# A helical minibinder on the strands and loops of a UPF0301 protein

The surface covered by this binder was a patch of strands and neighbouring loops on the bacterial UPF0301 protein A6F70_03670. The 87-residue minibinder met it mainly through helices 3 and 4. All structures and binding outcomes here were computed, and none came from measurement.

Target sequence: MKTKKYLTNNFLIAMPSMEGDDFSKSVTYLCQHDEEGALGIVINKQHTMKMGAILDQLSITATTLEVAETPLFIGGPVQPERGFVLHSPVGNWDSTLQVNDEFALTSSKDILEAIAEDRGPEKWLVALGYAGWGAGQLEAEIQRNAWLHGEAESHIIFEEPLLQRWELAGHRIGVDISLISTDAGHC

Starting binder: MSLEERRERLRERLRELWERAVEYLREEGIDRDYDEDEIEEVIDFIEDEEEVDEFERDLDSLEERRRLSDFFVLLRFYRLMRRNRRR

Modelled complex:
Amino acid sequence: MKTKKYLTNNFLIAMPSMEGDDFSKSVTYLCQHDEEGALGIVINKQHTMKMGAILDQLSITATTLEVAETPLFIGGPVQPERGFVLHSPVGNWDSTLQVNDEFALTSSKDILEAIAEDRGPEKWLVALGYAGWGAGQLEAEIQRNAWLHGEAESHIIFEEPLLQRWELAGHRIGVDISLISTDAGHC
Amino acid sequence: MSLEERRERLRERLRELWERAVEYLREEGIDRDYDEDEIEEVIDFIEDEEEVDEFERDLDSLEERRRLSDFFVLLRFYRLMRRNRRR
Repeated sequence: MKTKKYLTNNFLIAMPSMEGDDFSKSVTYLCQHDEEGALGIVINKQHTMKMGAILDQLSITATTLEVAETPLFIGGPVQPERGFVLHSPVGNWDSTLQVNDEFALTSSKDILEAIAEDRGPEKWLVALGYAGWGAGQLEAEIQRNAWLHGEAESHIIFEEPLLQRWELAGHRIGVDISLISTDAGHC
Repeated sequence: MSLEERRERLRERLRELWERAVEYLREEGIDRDYDEDEIEEVIDFIEDEEEVDEFERDLDSLEERRRLSDFFVLLRFYRLMRRNRRR
């Protein structure tokens, strides 16, 4: 007897064969994965919009230019006009999916107000849109070798430079994914 | 229009979109059973007119982009994001 292995709090690391796809070289943080599907945030794709634009849209005044100039992420293709905050610690926010004891995803206005007033969570990023999978879909994609996966790490989510996250996530699971790309595309 | 009346109209809209989304997915070989309790759960989590406005915009965007294949992902998103809301 065993519990079905679901990948909540794992990274999905796009295999190099996905070149030219919306998820090409992406790292996705999985906020939820169960028998009904999965939900994740791409954490290494920068949006052209900045935090100030979302705050203006919601009539929230940022207390600092640093917050207003913080770049947003392209989190995925679902609801691409809507902002979601991936953050740590979990805190107490109005519309929150708690991923585990450390991380949460919040979609309510209250967390953005708190961030703008310098009383937000210690670590945060704001993504526009998210990645979603229906029941069984992610499992099928993994069986087709579209993704590698491994346990997530806070510094890769929030601190490492965006351009390094794909290779760092691969290295975390013992894979140099740049070498895999060389096999597929450069022989 | 009262919040409850807006919830009622939204409920009817969700039923209609469910039928269309199932039809769309069936053409792709995916069969999804109707579940009124899922609709009621989503509606029950809507607490005010601002949240109705948000949900209606999300449904409008889904239809405008011809993304009915994402309807069930959207419903699950709302269930996931709001079921842990404390009372």

Each design was built on, and compared with, the best one so far, called the template.

## Helix 4 against the strands

The first design swapped binder Leu80→Arg and Met81→Phe. The bottom line was poorer predicted binding. Leu80 had packed against target Gln32 and Leu97, whereas arginine hydrogen-bonded to Gln32 and formed salt bridges with Asp34 and Glu36. Phe81 kept most of methionine's contacts but missed target Thr106, and binder Glu54 lost its salt bridge to target Arg82. The new polar contacts perhaps failed to repay these losses.

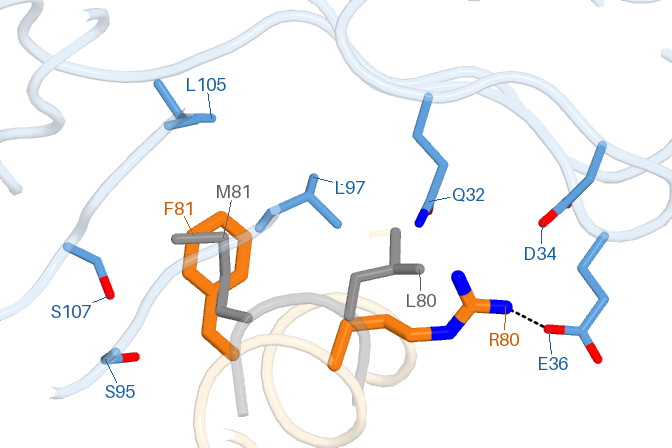
Binder Met81→Phe and Leu80→Arg near target Gln32, Asp34, Glu36 and Leu97, with old side chains gray, new ones orange and target residues blue. Each close-up shows one of several predicted models, with close polar atoms joined by dashes; the text follows the consensus of the predictions, so the two can differ.

With Leu59→Ser, Leu74→Phe and Met81→Phe, the binder was predicted to be inferior to the template. Position 59 had no steady target contact either way, and position 74 still lay against target Gln79. Phe81 kept methionine's partners and added target Ser95, while binder Val73 left target Val78. A rigid ring may fit less well than flexible methionine, though no design isolated that swap.

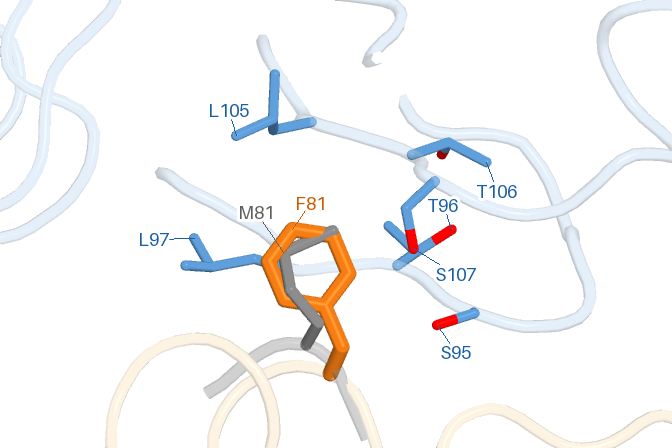
Binder Met81→Phe beside target Ser95, Thr96, Leu97 and Leu105.

Given Ser61→Ala, Leu74→Ile and Met81→Gln, the binder was expected to bind less strongly. No reliable bound arrangement emerged, so new contacts could not be read. Ser61 had only grazed target Glu81, and Leu74 had rested on Gln79. Putting a polar amide where methionine met target Leu97 and Leu105 was a plausible, unproven cause.

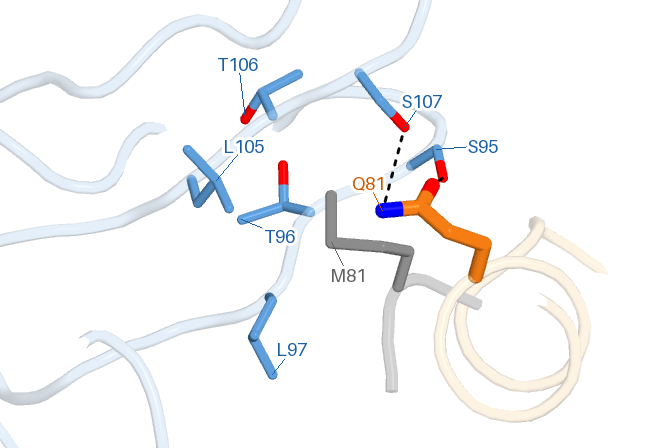
Binder Met81→Gln with target Thr96, Leu97, Leu105 and Ser107.

## Along the target loop from Pro77 to Arg82

For the design with Ser61→Gln, Arg79→Met and Arg82→Lys, predicted binding stayed about the same. The longer Gln61 reached target Pro80 and hydrogen-bonded to Glu81, and Lys82 avoided the like-charge approach that binder Arg82 had made to target Arg82. However, Met79 gave up a salt bridge to target Glu36, and binder Glu54 lost its own. Gains and losses may have cancelled.

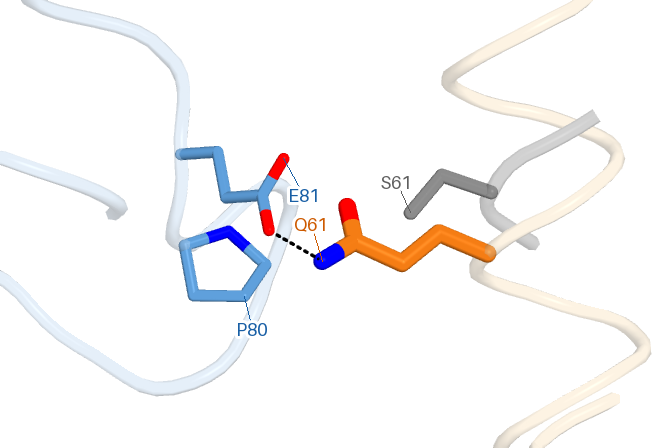
Binder Ser61→Gln beside target Pro80 and Glu81.

The bottom line on Leu74→Ile with Phe77→Tyr was improved predicted binding. Isoleucine packed on target Gln79 as leucine had. Tyrosine kept phenylalanine's contacts with target Leu39, Phe84 and Tyr130, and traded Gln79 for packing and a hydrogen bond with Arg82. Its hydroxyl may have suited this polar edge, but the swaps were not separated. This design became the template.

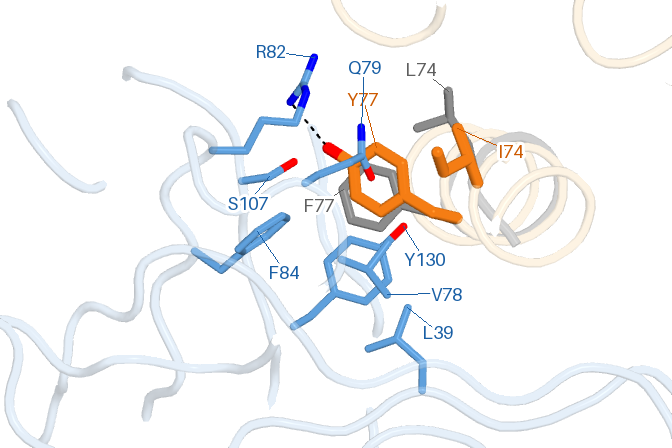
Binder Phe77→Tyr and Leu74→Ile among target Leu39, Gln79, Arg82, Phe84 and Tyr130.

Arg67→Lys, in a binder loop, left the design on par with the template in the prediction. Arginine had just brushed target Pro77, and lysine kept the charge without a steady contact, so little seemed at stake. The swap was not kept.

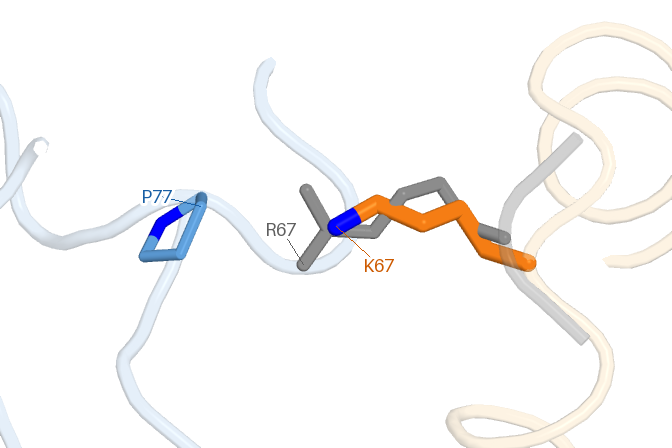
Binder Arg67→Lys near target Pro77.

With Tyr24→Arg, Arg67→Lys and Val73→Leu together, the binder was expected to bind more strongly. Neither Arg24 nor Lys67 held a target contact. Leu73 kept valine's packing on target Val78, Gly132 and Trp133 but left Tyr130, and binder Arg65 gained a salt bridge to target Glu81. Since Lys67 alone had changed little, the longer leucine or an indirect effect of Arg24 was the likelier source. All three swaps entered the template.

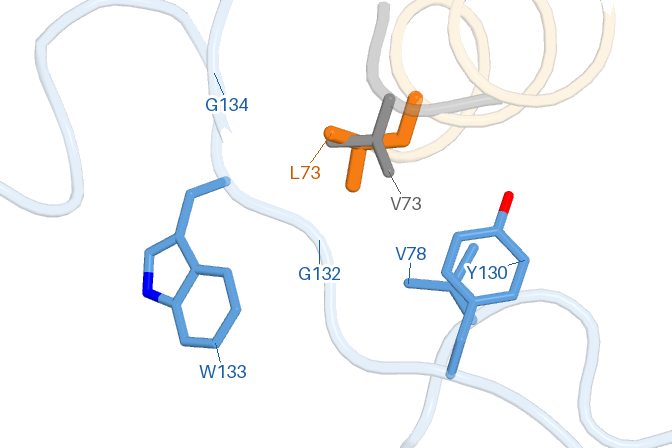
Binder Val73→Leu with target Val78, Tyr130, Gly132 and Trp133.

## The rim and the scaffold behind it

For Ile74→Gln, Leu80→Glu and Arg85→His, predicted binding deteriorated. Positions 74 and 85 still packed on target Gln79 and Asp94, respectively. Glu80, however, exchanged leucine's packing on target Gln32 and Leu39 for a position near the like-charged Glu36. Repulsion may have contributed, as may the loss of hydrogen bonds from binder Asp58 and Tyr77.

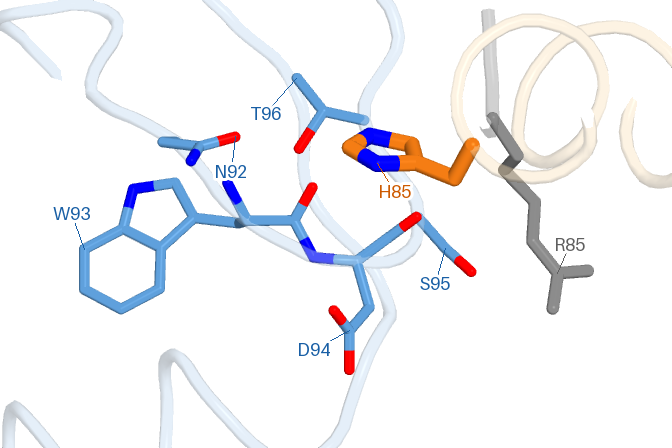
Binder Arg85→His beside target Asn92, Trp93 and Asp94.

The bottom line on Glu49→Asp was essentially unaffected binding in the model. Neither acid, on helix 3, engaged the target steadily, and the template stood.

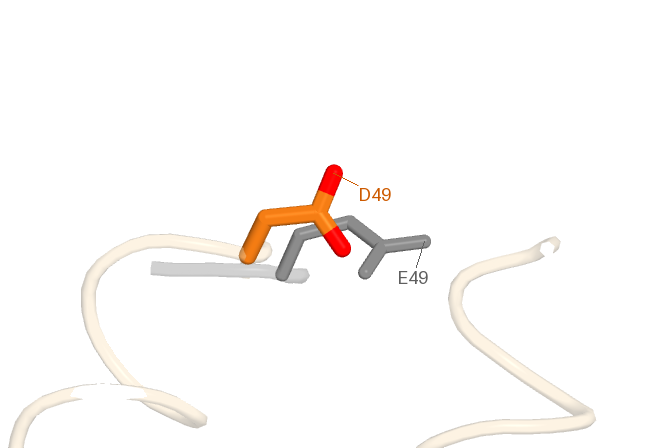
Binder Glu49→Asp, with no target residue close enough to draw.

Glu12→Ala likewise left the binder computationally level with the template. This helix 1 position lacked steady target contacts in both forms. Binder Glu51 came near the like-charged target Asp94 without evident cost, and the swap was dropped.

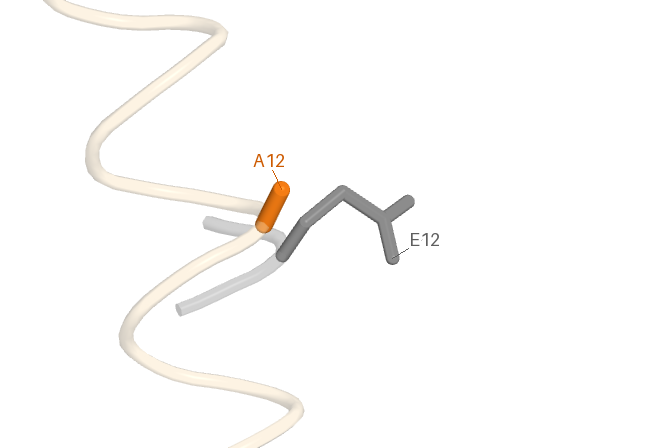
Binder Glu12→Ala, with no target residue within drawing range.

Edited by Asp70→Val, the binder was predicted to bind far less strongly. Aspartate on helix 4 had packed against target Val78. Valine lost that contact, as did binder Leu73, although binder Arg85 gained a hydrogen bond to target Ser95. Valine branches close to the backbone and is a poor helix former, so it may have disturbed how this helix sat. A greasier side chain did not guarantee better packing.

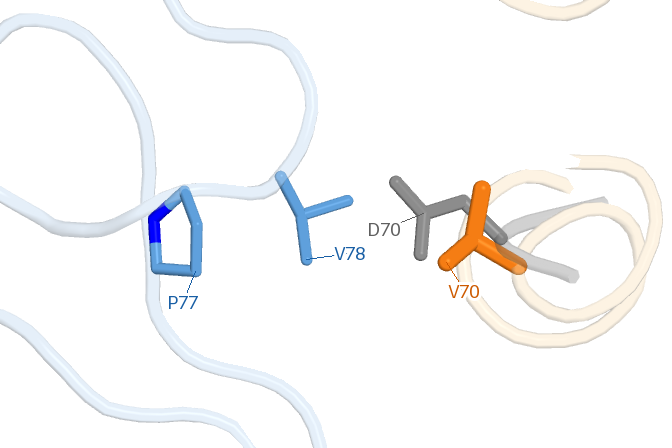
Binder Asp70→Val beside target Pro77 and Val78.

For Arg76→Phe, Tyr77→Leu and Leu80→Ala, modelled binding remained roughly unchanged. Phe76 replaced salt bridges to target Asp34 and Glu36 with broad packing across Gln32, Asp34 and Glu36 through Leu39. Leu77 lost tyrosine's hydrogen bonds but lay against target Leu39, Phe84 and Tyr130, while Ala80 touched Leu97 instead of Gln32 and Leu39. Packing apparently compensated for the polar contacts. The template was retained.

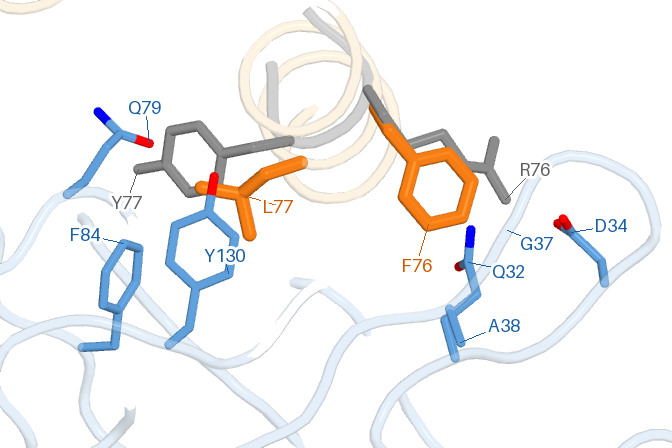
Binder Arg76→Phe and Tyr77→Leu with target Gln32, Asp34, Phe84 and Tyr130.

The bottom line on Trp18→Ala was better predicted binding. Neither residue, on helix 1, had a steady target contact. Binder Tyr77 regained target Leu39 while Leu73 lost Val78, which hardly explained the result. Removing the bulky ring may have let the helices settle differently. Ala18 joined the template.

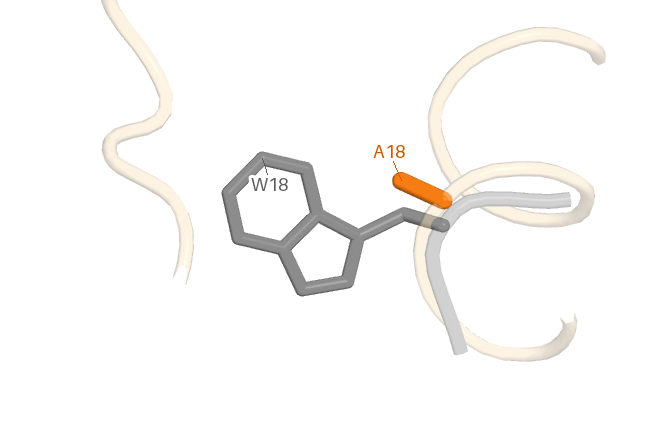
Binder Trp18→Ala, with no target residue near enough to show.

## The charged flanks

Glu54→Trp made the binder about equal to the template in predicted binding. Glutamate's salt bridge to target Arg82 gave way to packing on Arg82 and target Leu58. The hydrogen bond to Arg82 passed from binder Tyr77 to Tyr78, and Met81 lost some contacts. A ring lying against arginine seemed an adequate substitute for the charge pair, but it was not carried forward.

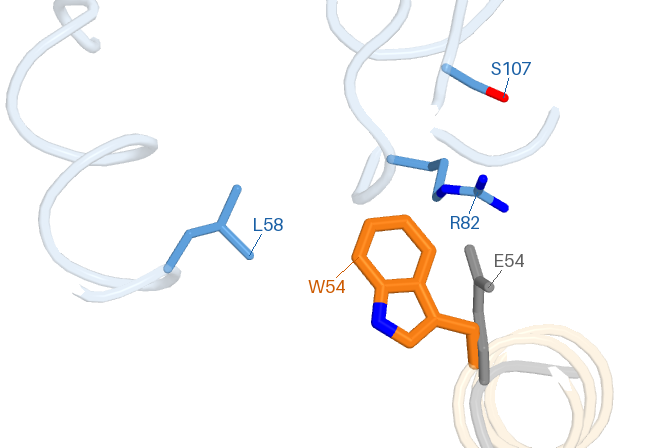
Binder Glu54→Trp beside target Leu58, Arg82 and Ser107.

With Asp58→Glu and Arg79→Asn, the binder was expected to bind more weakly. The longer Glu58 still hydrogen-bonded to target Gln79 but merely packed on Arg82, where aspartate had formed a salt bridge. Asn79 lost the salt bridge to target Glu36. Because an earlier design had tolerated losing Arg79, suspicion leaned toward position 58, though neither swap was tested alone.

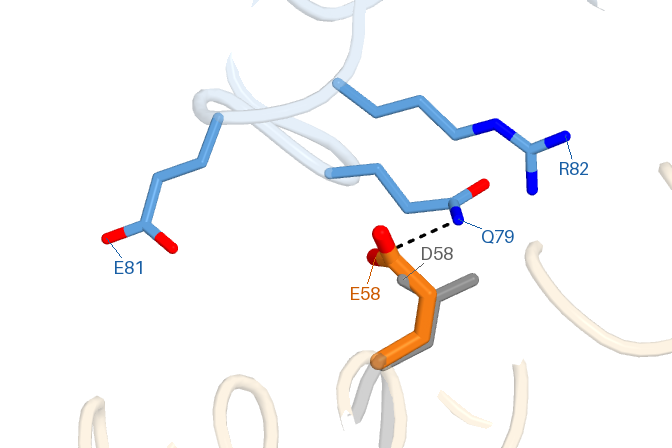
Binder Asp58→Glu with target Gln79, Glu81 and Arg82.

For Glu54→Asp with Arg76→Glu, predicted binding deteriorated sharply. Asp54 preserved the salt bridge to target Arg82. Glu76 put a negative charge beside target Asp34 and Glu36, formerly arginine's partners, and binder Tyr77 and Met81 lost contacts too. As neutral phenylalanine had been tolerated at 76, repulsion was a likelier explanation than the missing salt bridges alone.

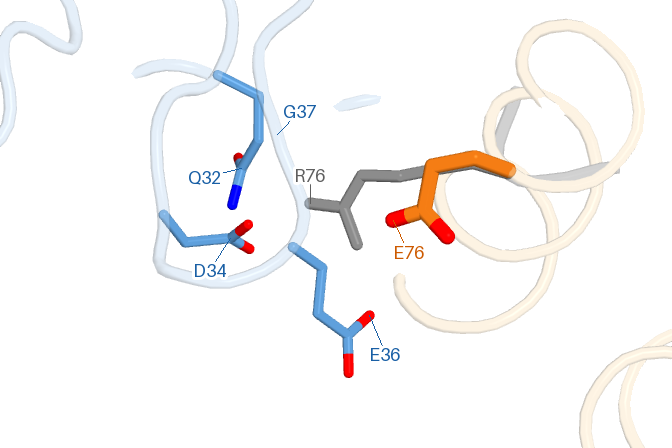
Binder Arg76→Glu facing target Gln32, Asp34 and Glu36.

The bottom line on Tyr77→Val with Arg82→Glu was stronger predicted binding. Valine gave up hydrogen bonds to target Arg82 and Ser107 but kept the packing on Leu39, Phe84 and Tyr130. Glu82 hydrogen-bonded to target Ser95, which arginine had only skimmed. Binder Met81 also reached target Phe84, perhaps using room freed by the smaller valine, while Asp58 lost target Gln79 and Arg79 lost Glu36. The credit could not be divided, and both swaps were kept.

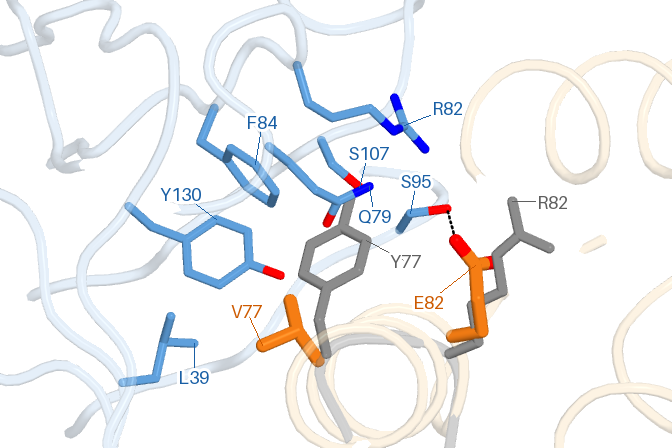
Binder Tyr77→Val and Arg82→Glu among target Leu39, Phe84, Ser95 and Tyr130.

## What this target wants

That last design was the best overall, with a confidently modelled interface and far better predicted binding than the start. It carried Trp18→Ala, Tyr24→Arg, Arg67→Lys, Val73→Leu, Leu74→Ile, Phe77→Val and Arg82→Glu.

Final binder: MSLEERRERLRERLRELAERAVERLREEGIDRDYDEDEIEEVIDFIEDEEEVDEFERDLDSLEERRKLSDFFLILRVYRLMERNRRR

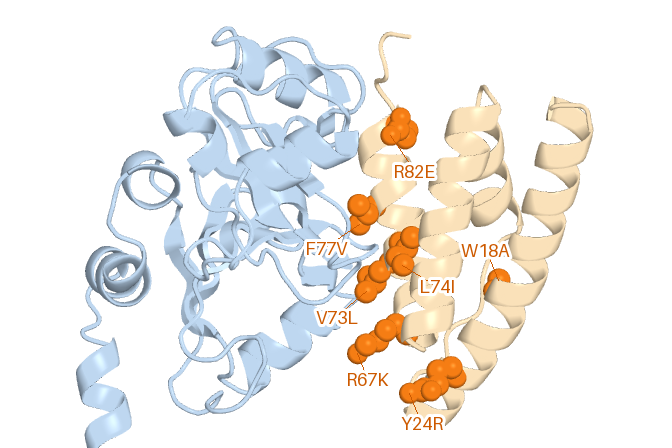
The final complex, with the target pale blue, the binder pale orange and side chains that differ from the start as orange spheres.

The predictions favored a nonpolar face on binder helix 4: Leu73 on target Gly132 and Trp133, Ile74 on Gln79, and Met81 among Phe84, Leu97 and Leu105. Position 77 suited a hydrophobic side chain against target Leu39, Phe84 and Tyr130, and it did not have to be aromatic.

Around that face, they favored binder Asp70 against target Val78, Arg76 toward Asp34 and Glu36, and Glu54 and Asp58 toward Arg82, although rings were tolerated at 54 and 76. In the best design, binder Glu82 met target Ser95, and Arg85 and Arg86 lay against the loop around Asp94.

The swaps to avoid, by prediction, were above all valine at binder position 70 and an acid at 76. Designs that charged position 80, replaced Met81 or lengthened Asp58 also fared worse, though always with other swaps present.